Target, an SMI1/KNR4 family protein from Actinoplanes: MVLTDWHRLLTTAAGFQLRPGATEEDLALHEEQLAAVLPLQLRRLYLISDGVYDERGRWFVIWPLAELPGRNETEWAKDGPRRRELVAFGDDGTGGSFCVPRDGGPEVFLWDTLTTAPLWLANDLGDFWTSRTG

Starting nanobody: QVQLQESGGGLVQAGGSLRLSCAASGNLSGLLARGWYRQAPGKEREFVASITSDGSLNYADSVKGRFTISRDNAKNTVYLQMNSLKPEDTAVYYCAVRLRDPSNPRRTSTYWGQGTQVTVSS

A model of the two together, with the target as the first chain:
Amino acid sequence: MVLTDWHRLLTTAAGFQLRPGATEEDLALHEEQLAAVLPLQLRRLYLISDGVYDERGRWFVIWPLAELPGRNETEWAKDGPRRRELVAFGDDGTGGSFCVPRDGGPEVFLWDTLTTAPLWLANDLGDFWTSRTG
Amino acid sequence: QVQLQESGGGLVQAGGSLRLSCAASGNLSGLLARGWYRQAPGKEREFVASITSDGSLNYADSVKGRFTISRDNAKNTVYLQMNSLKPEDTAVYYCAVRLRDPSNPRRTSTYWGQGTQVTVSS
């Protein structure tokens, strides 16, 4: 309904370094490698910035797109079947991964092996980003 | 802020037992889960066992049946009873706690101990 203005949201919060956006071809390639459907808001974010770096903590809060297949394959191999229903796209800097459903659903969850279950964080990525950075 | 203090590590022969303890201090409001990870030389840190705030228990396949996690909430302490130890269990064992942030319940944080060495000799 209302389109998320990622350029504005990502540049309004202080302390984040953006990157050149990915291309549609990059998205198609990495979705194929993931065998997953990324939700539309996440695809739009990647087209604006291919990853988001937290300058203060010195880590990618949202990972560059090319890292998603390898990082998820590692976690899918280590964690149980519930983790395999999720695609991680970033992390909280303390061992928790930010995830979306593998089937393209819009909700955002935290996955932490310690809890072995997804923890709901947000209805969609706009809500997620605003609540995390506000 | 939470501080974690591990104890109970050491050297033990294969087939032996050890009991690790992790005492937590500070504000544990918003506790989601507590548990143990381990890291052997040259390997990635791996999950061992956890207990959620509601009491659900989880174990890695490699330790199921040999290790038991338990808690004493009055002492803010979690334990890992390790039986039938094997040389493959040699690692630094880390206590971890995940909490919801009190100021923003949509945020969570994991706190880690400094680790305790467990060495299982054959």
């Amino acid at each position: 309904m209302v389109l998320t203005d990622w350029h504005r949201l990502l540049t309004t919060a202080a302390g984040f370094q953006l990157r050149p956006g990915a291309t549609e071809e990059d998205l198609a390639l990495h979705e194929e490698q993931l065998a997953a459907v990324l939700p539309l808001q996440l695809r739009r974010l990647y087209l604006i910035s291919d990853g988001v770096y937290d300058e203060r903590g010195r880590w990618f809060v949202i990972w560059p797109l090319a890292e998603l297949p390898g990082r998820n394959e590692t976690e899918w191999a280590k964690d149980g079947p519930r983790r395999r229903e999720l695609v991680a796209f970033g992390d909280d800097g303390t061992g928790g991964s930010f995830c979306v459903p593998r089937d393209g659903g819009p909700e955002v969850f935290l996955w932490d092996t310690l809890t072995t279950a997804p923890l709901w964080l947000a209805n969609d990525l706009g809500d997620f980003w605003t609540s995390r950075t506000g | 802020q939470v501080q974690l203090q591990e104890s109970g590590g050491g050297l033990v022969q294969a087939g032996g037992s050890l009991r690790l303890s992790c005492a937590a201090s500070g504000n544990l409001s918003g506790l989601l889960a507590r548990g143990w990870y381990r890291q052997a030389p040259g390997k990635e840190r791996e999950f061992v066992a956890s207990i959620t705030s509601d009491g659900s228990l989880n174990y890695a396949d490699s330790v199921k049946g040999r290790f038991t996690i338990s808690r004493d909430n009055a002492k803010n302490t979690v334990y890992l009873q390790m039986n039938s130890l094997k040389p493959e269990d040699t690692a630094v064992y880390y206590c971890a706690v995940r909490l919801r942030d009190p100021s923003n319940p949509r945020r969570t944080s994991t706190y880690w101990g400094q680790g305790t060495q467990v060495t299982v000799s054959s």

At the site, the nanobody's Ala33, Tyr37, Phe47, Ser50 and Ala96 surrounded target Leu114, while its CDR3 loop reached target Asp92, Asp112 and Asp127. Numbering is sequential along each chain, and residues are the nanobody's unless marked as the target's. All structures and outcomes here are a model's predictions, unverified by experiment. Each design was built on the reference, the best so far.

Serine in place of Thr108, versus the starting reference: predicted worse. Threonine had rested against target Leu110, and the variant had no reliable pose. Losing a methyl group may have cost packing in this background.

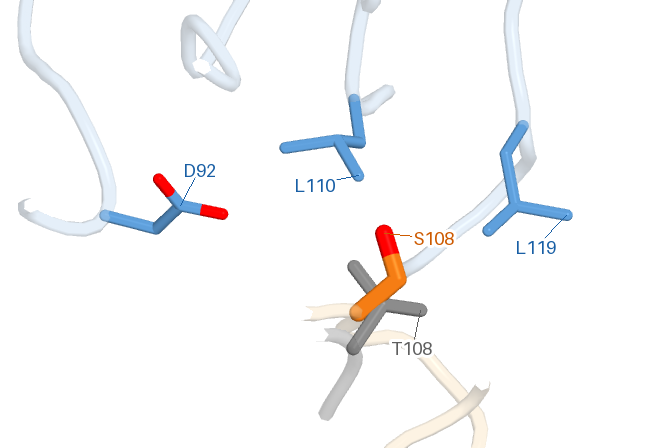
Serine (orange) in place of Thr108 (gray), overlaid on the earlier pose, with target Asp92, Leu110 and Leu119 (blue). The close-ups each come from a single predicted structure, whose polar contacts are dashed; the text counts only contacts that most of the models share.

Asparagine in place of Gly35 was predicted to destabilize the complex. Glycine had grazed target Leu114, and the variant could not be placed with confidence. There may be little room for a side chain here.

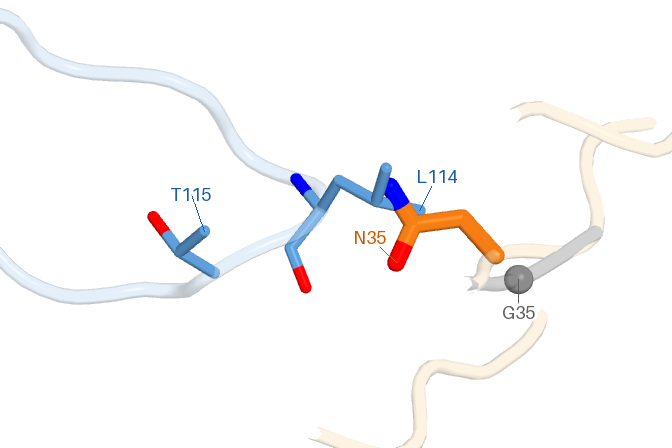
Asparagine in place of Gly35, overlaid on the earlier pose, with target Leu114 and Thr115.

For arginine in place of Thr52 and phenylalanine in place of Arg100, the computed binding outcome was a loss. Thr52 had brushed target Thr115, and Arg100 had lain against target Leu119. Without a dependable pose, the cause remained open.

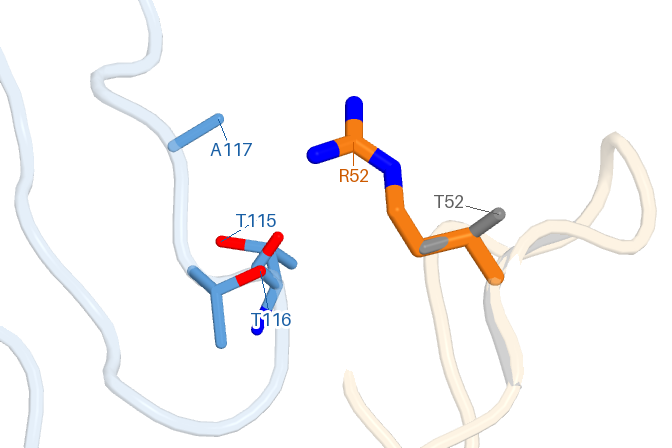
Arginine in place of Thr52, overlaid on the earlier pose, with target Thr115, Thr116 and Ala117.

Lysine in place of Ser56 and valine in place of Thr110: predicted better, and adopted as the reference. Ser56 had lacked a steady partner, whereas lysine sat near the likewise positive target Arg82. Valine kept threonine's packing against target Thr94 but lost its hydrogen bonds. These contacts did not explain the gain.

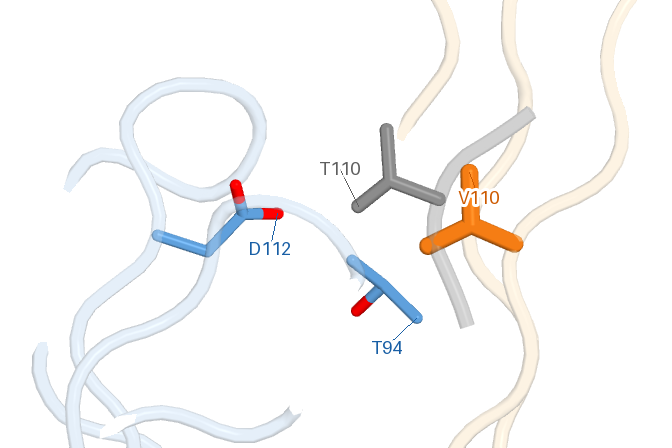
Valine in place of Thr110, with target Thr94 and Asp112.

Glutamine in place of Leu32 destabilized the modelled complex. Both CDR1 side chains lay against target Leu119, a hydrocarbon surface that probably suited leucine better than a polar amide.

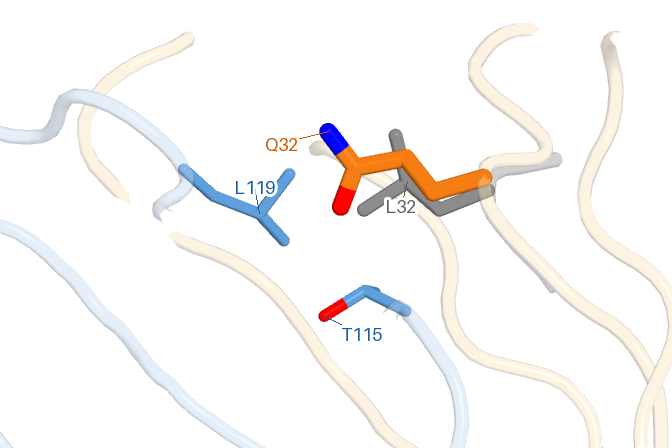
Glutamine in place of Leu32, with target Thr115 and Leu119.

The predicted binding outcome for serine in place of Arg98 was a large loss. Arginine had formed salt bridges with target Asp92 and Asp112 and hydrogen bonds with target Thr94. Short, neutral serine presumably could not replace that network, and no reliable pose emerged.

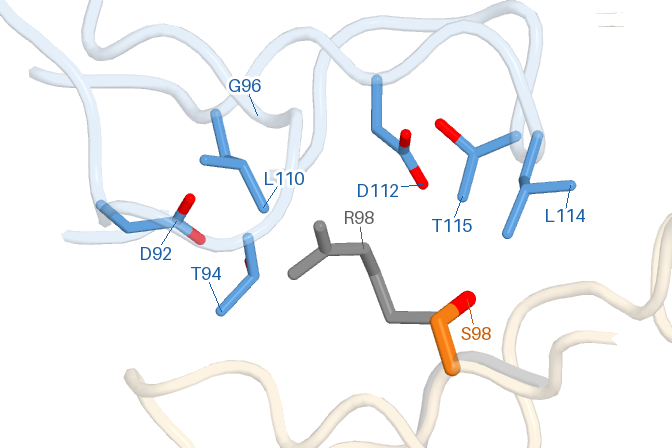
Serine in place of Arg98, overlaid on the earlier pose, with target Asp92, Thr94 and Asp112.

Alanine in place of Arg34: predicted better than the reference, and carried forward. Both residues only grazed target Leu114, though Arg107 gained packing against target Arg132. The benefit may have been indirect.

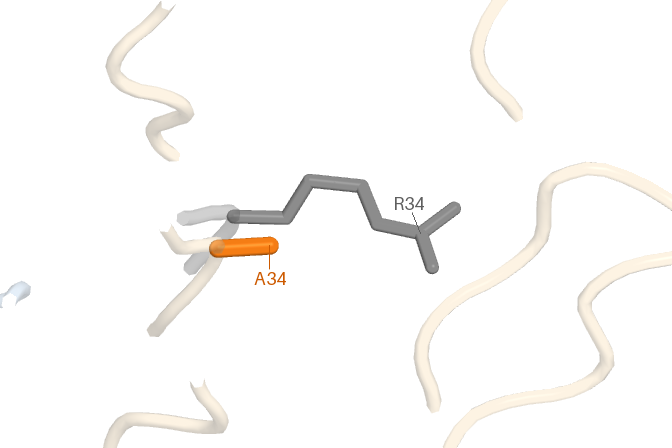
Alanine in place of Arg34, with no target residue near enough to draw.

Lysine in place of Arg98 with phenylalanine in place of Arg106 was predicted to destabilize the complex greatly. Lysine kept the salt bridge to target Asp112 but not to target Asp92. Arg106 had paired with target Asp127, whereas phenylalanine lay among target Phe16, Trp59 and Trp129 in a shifted pose. That aromatic packing apparently could not offset the lost contacts.

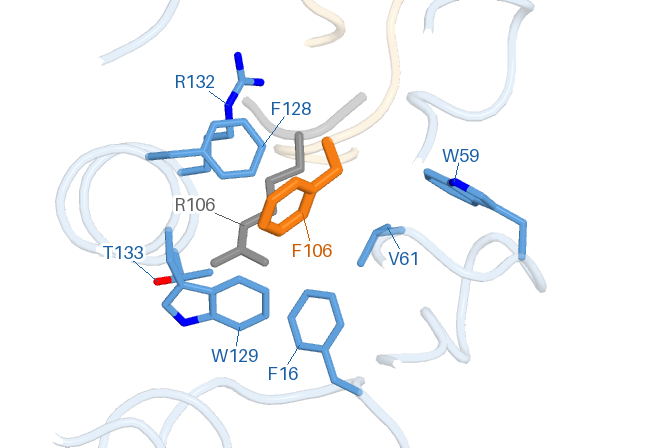
Phenylalanine in place of Arg106, the old binder overlaid on the new pose, with target Phe16, Trp59 and Trp129.

For tyrosine in place of Arg100 and threonine in place of Arg106, the expected binding outcome was a large loss. Tyrosine preserved the contact with target Leu119. Threonine still met target Ser131 but lost the salt bridge to target Asp127 and the hydrogen bond to target Leu121's backbone, plausibly part of the cost.

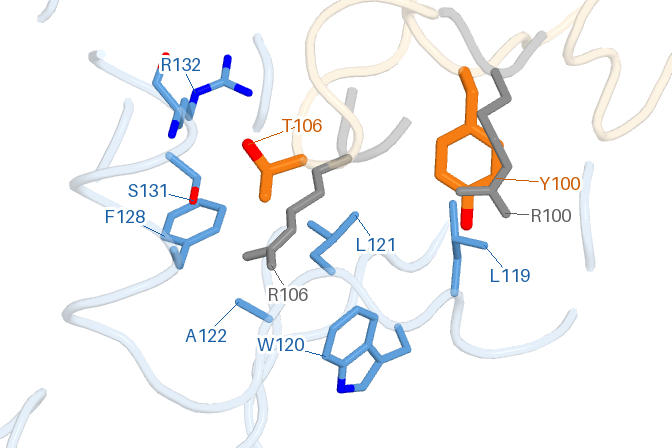
Threonine in place of Arg106 and tyrosine in place of Arg100, with target Leu119, Leu121 and Ser131.

Phenylalanine in place of Ala34 and serine in place of Thr108: predicted better, and the new reference. Both positions touched the target only lightly, before and after. Elsewhere, Asn104 gained a hydrogen bond to target Ser131 and Val110 gained one to target Thr94, while Arg98 lost one. Ser108 alone had fared worse earlier, so its effect may depend on context, or Phe34 may have outweighed it.

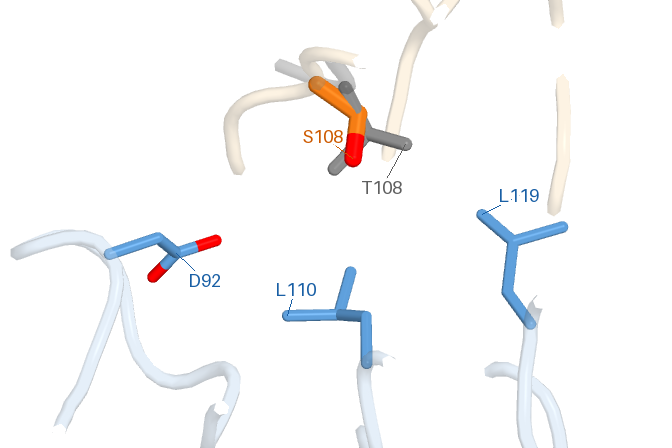
Serine in place of Thr108, with target Asp92, Leu110 and Leu119.

Tyrosine in place of Arg107 with glutamate in place of Ser109 strongly destabilized the modelled complex. Tyrosine removed a like-charge pairing with target Arg132 and still bonded to its backbone, while position 109 kept grazing target Thr94. However, Arg106 lost its bond to target Leu121, and glutamate may have been unwelcome near an acidic surface.

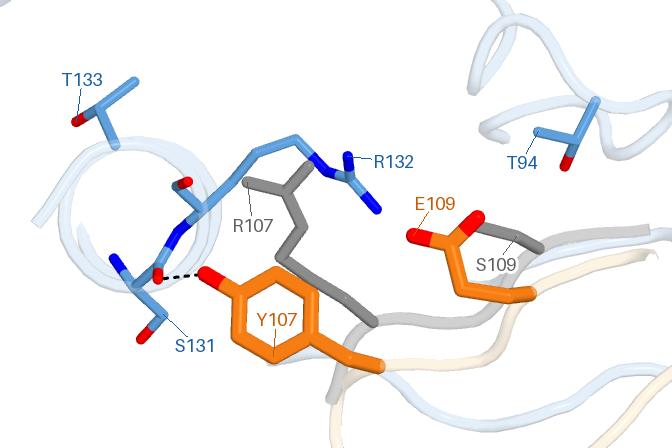
Tyrosine in place of Arg107 and glutamate in place of Ser109, with target Thr94, Ser131 and Arg132.

With lysine in place of Arg98 and glutamine in place of Arg106, predicted binding suffered a large loss. No trustworthy pose emerged. The arginines had engaged three target aspartates, which lysine's single amine and neutral glutamine probably could not match.

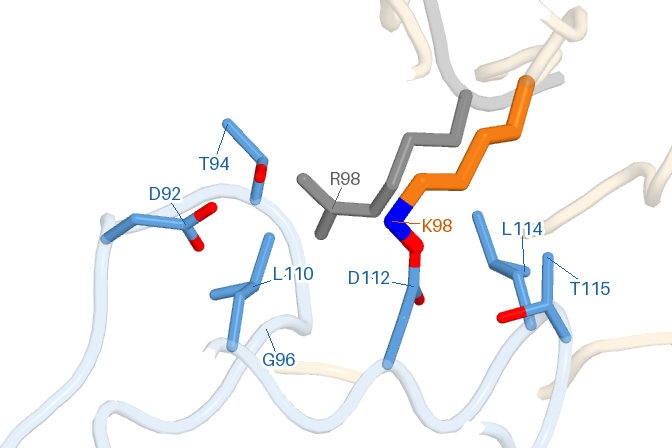
Lysine in place of Arg98, with target Asp92, Thr94 and Asp112.

Glycine in place of Ser50 and asparagine in place of Ser108: predicted far worse than the reference. Glycine gave up serine's packing and hydrogen bond with target Leu114. Asparagine bonded to target Asp92 and Arg132, but the pose shifted and Ala33 and Phe47 lost contacts. The new bonds seemingly did not repay the disrupted fit.

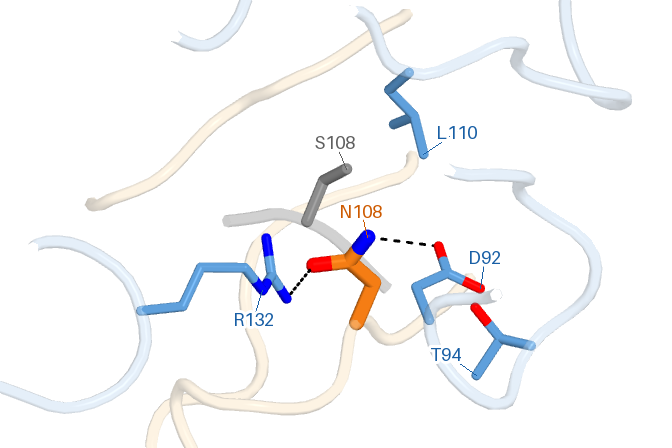
Asparagine in place of Ser108, with target Asp92 and Arg132.

Arginine in place of Val110 was predicted to stabilize the complex, and was kept. It retained valine's contacts with target Thr94 and Leu114, adding a salt bridge to target Asp112 and a hydrogen bond to target Gly95's backbone. A long, positive side chain appeared well suited to this acidic patch.

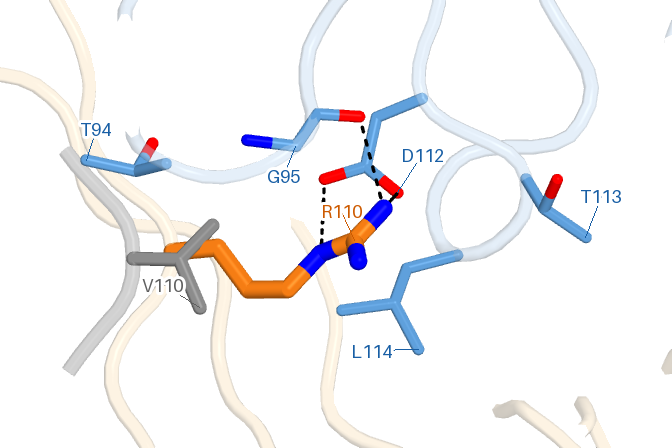
Arginine in place of Val110, with target Thr94, Gly95, Asp112 and Leu114.

The computed binding outcome for tyrosine in place of Arg106 and isoleucine in place of Arg107 was a loss. Tyrosine kept only the packing against target Ser131, and isoleucine lost the hydrogen bond to target Arg132's backbone. Fewer polar links probably contributed.

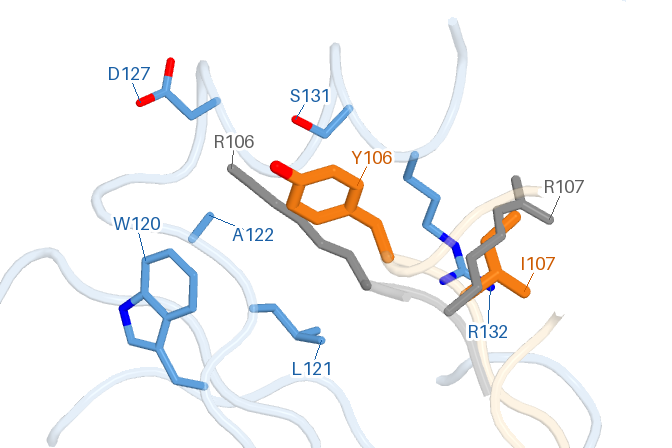
Tyrosine in place of Arg106 and isoleucine in place of Arg107, with target Asp127, Ser131 and Arg132.

Asparagine in place of Phe34 and aspartate in place of Gly35: predicted far worse. Both original residues had bordered target Leu114, and the variant's pose was uncertain. Crowding or a charge beside that leucine could have been responsible.

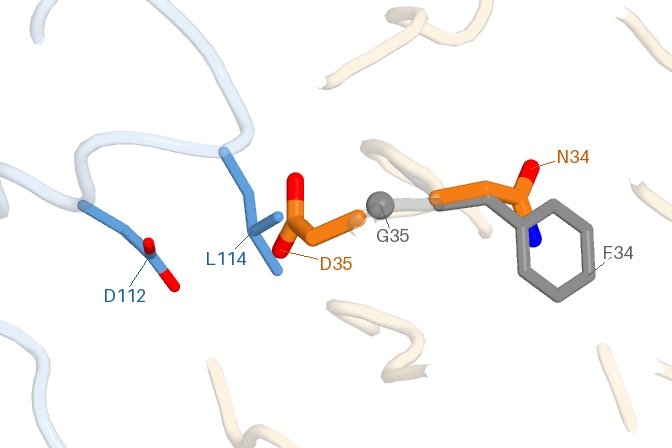
Aspartate in place of Gly35 and asparagine in place of Phe34, overlaid on the earlier pose, with target Asp112 and Leu114.

Serine in place of Ala33 with leucine in place of Ala96 severely destabilized the predicted complex. Both alanines had flanked target Leu114. In a different pose, serine merely brushed target Glu107 and leucine had no steady partner, suggesting that the original pocket no longer fitted.

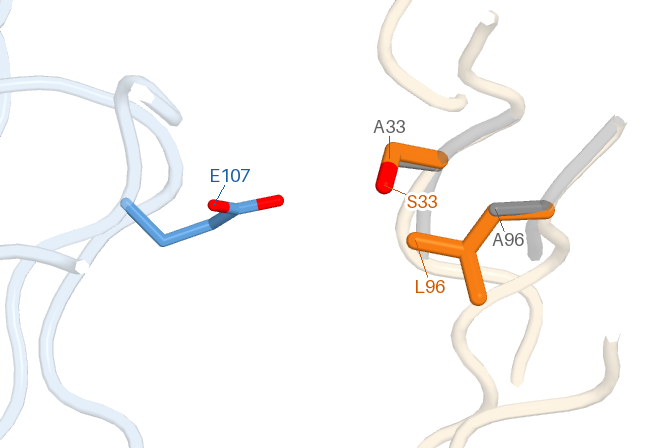
Serine in place of Ala33 and leucine in place of Ala96, the old binder overlaid on the new pose, with target Glu107.

For tyrosine in place of Asn58 and histidine in place of Arg106, the expected binding outcome was a loss. Tyrosine kept the contact with target Thr116. Histidine, shorter and mostly neutral, lost the links to target Trp120, Leu121 and Asp127, a possible cause, although Tyr37 and Thr52 also lost packing.

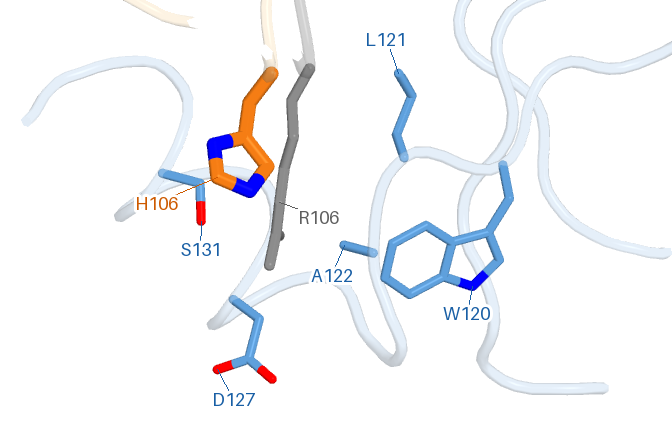
Histidine in place of Arg106, with target Trp120, Leu121 and Asp127.

The best design carried Phe34, Lys56, Ser108 and Arg110. It was predicted to be far better than the start, with a confidently modelled interface.

Final nanobody: QVQLQESGGGLVQAGGSLRLSCAASGNLSGLLAFGWYRQAPGKEREFVASITSDGKLNYADSVKGRFTISRDNAKNTVYLQMNSLKPEDTAVYYCAVRLRDPSNPRRSSRYWGQGTQVTVSS

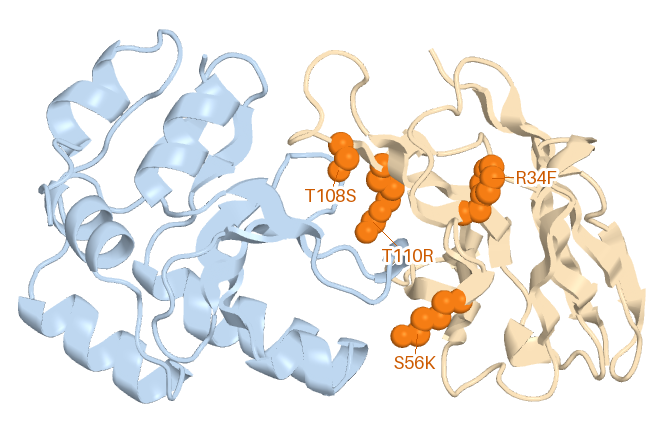
The final complex, with the target pale blue, the nanobody pale orange and the mutated side chains as orange spheres.

For this target, the predictions favor CDR3 arginines facing its aspartates: Arg98 for target Asp92 and Asp112, Arg110 for target Asp112, and Arg106 for target Asp127. Every design replacing Arg98 or Arg106 fared worse, even with lysine at 98, although Arg106 was never changed alone.

They also favor a close fit around target Leu114, with small residues at 33, 35 and 96, aromatic Tyr37 and Phe47, and the hydrogen bond from Ser50, plus a hydrophobic residue at 32 against target Leu119. Phe34, Lys56 and Ser108 arrived in paired mutations, so their separate value remains unknown. The predictions argue against arginine at 34, against crowding or charging the pocket around target Leu114 from positions 35 and 96, and against trading salt bridges for aromatic packing.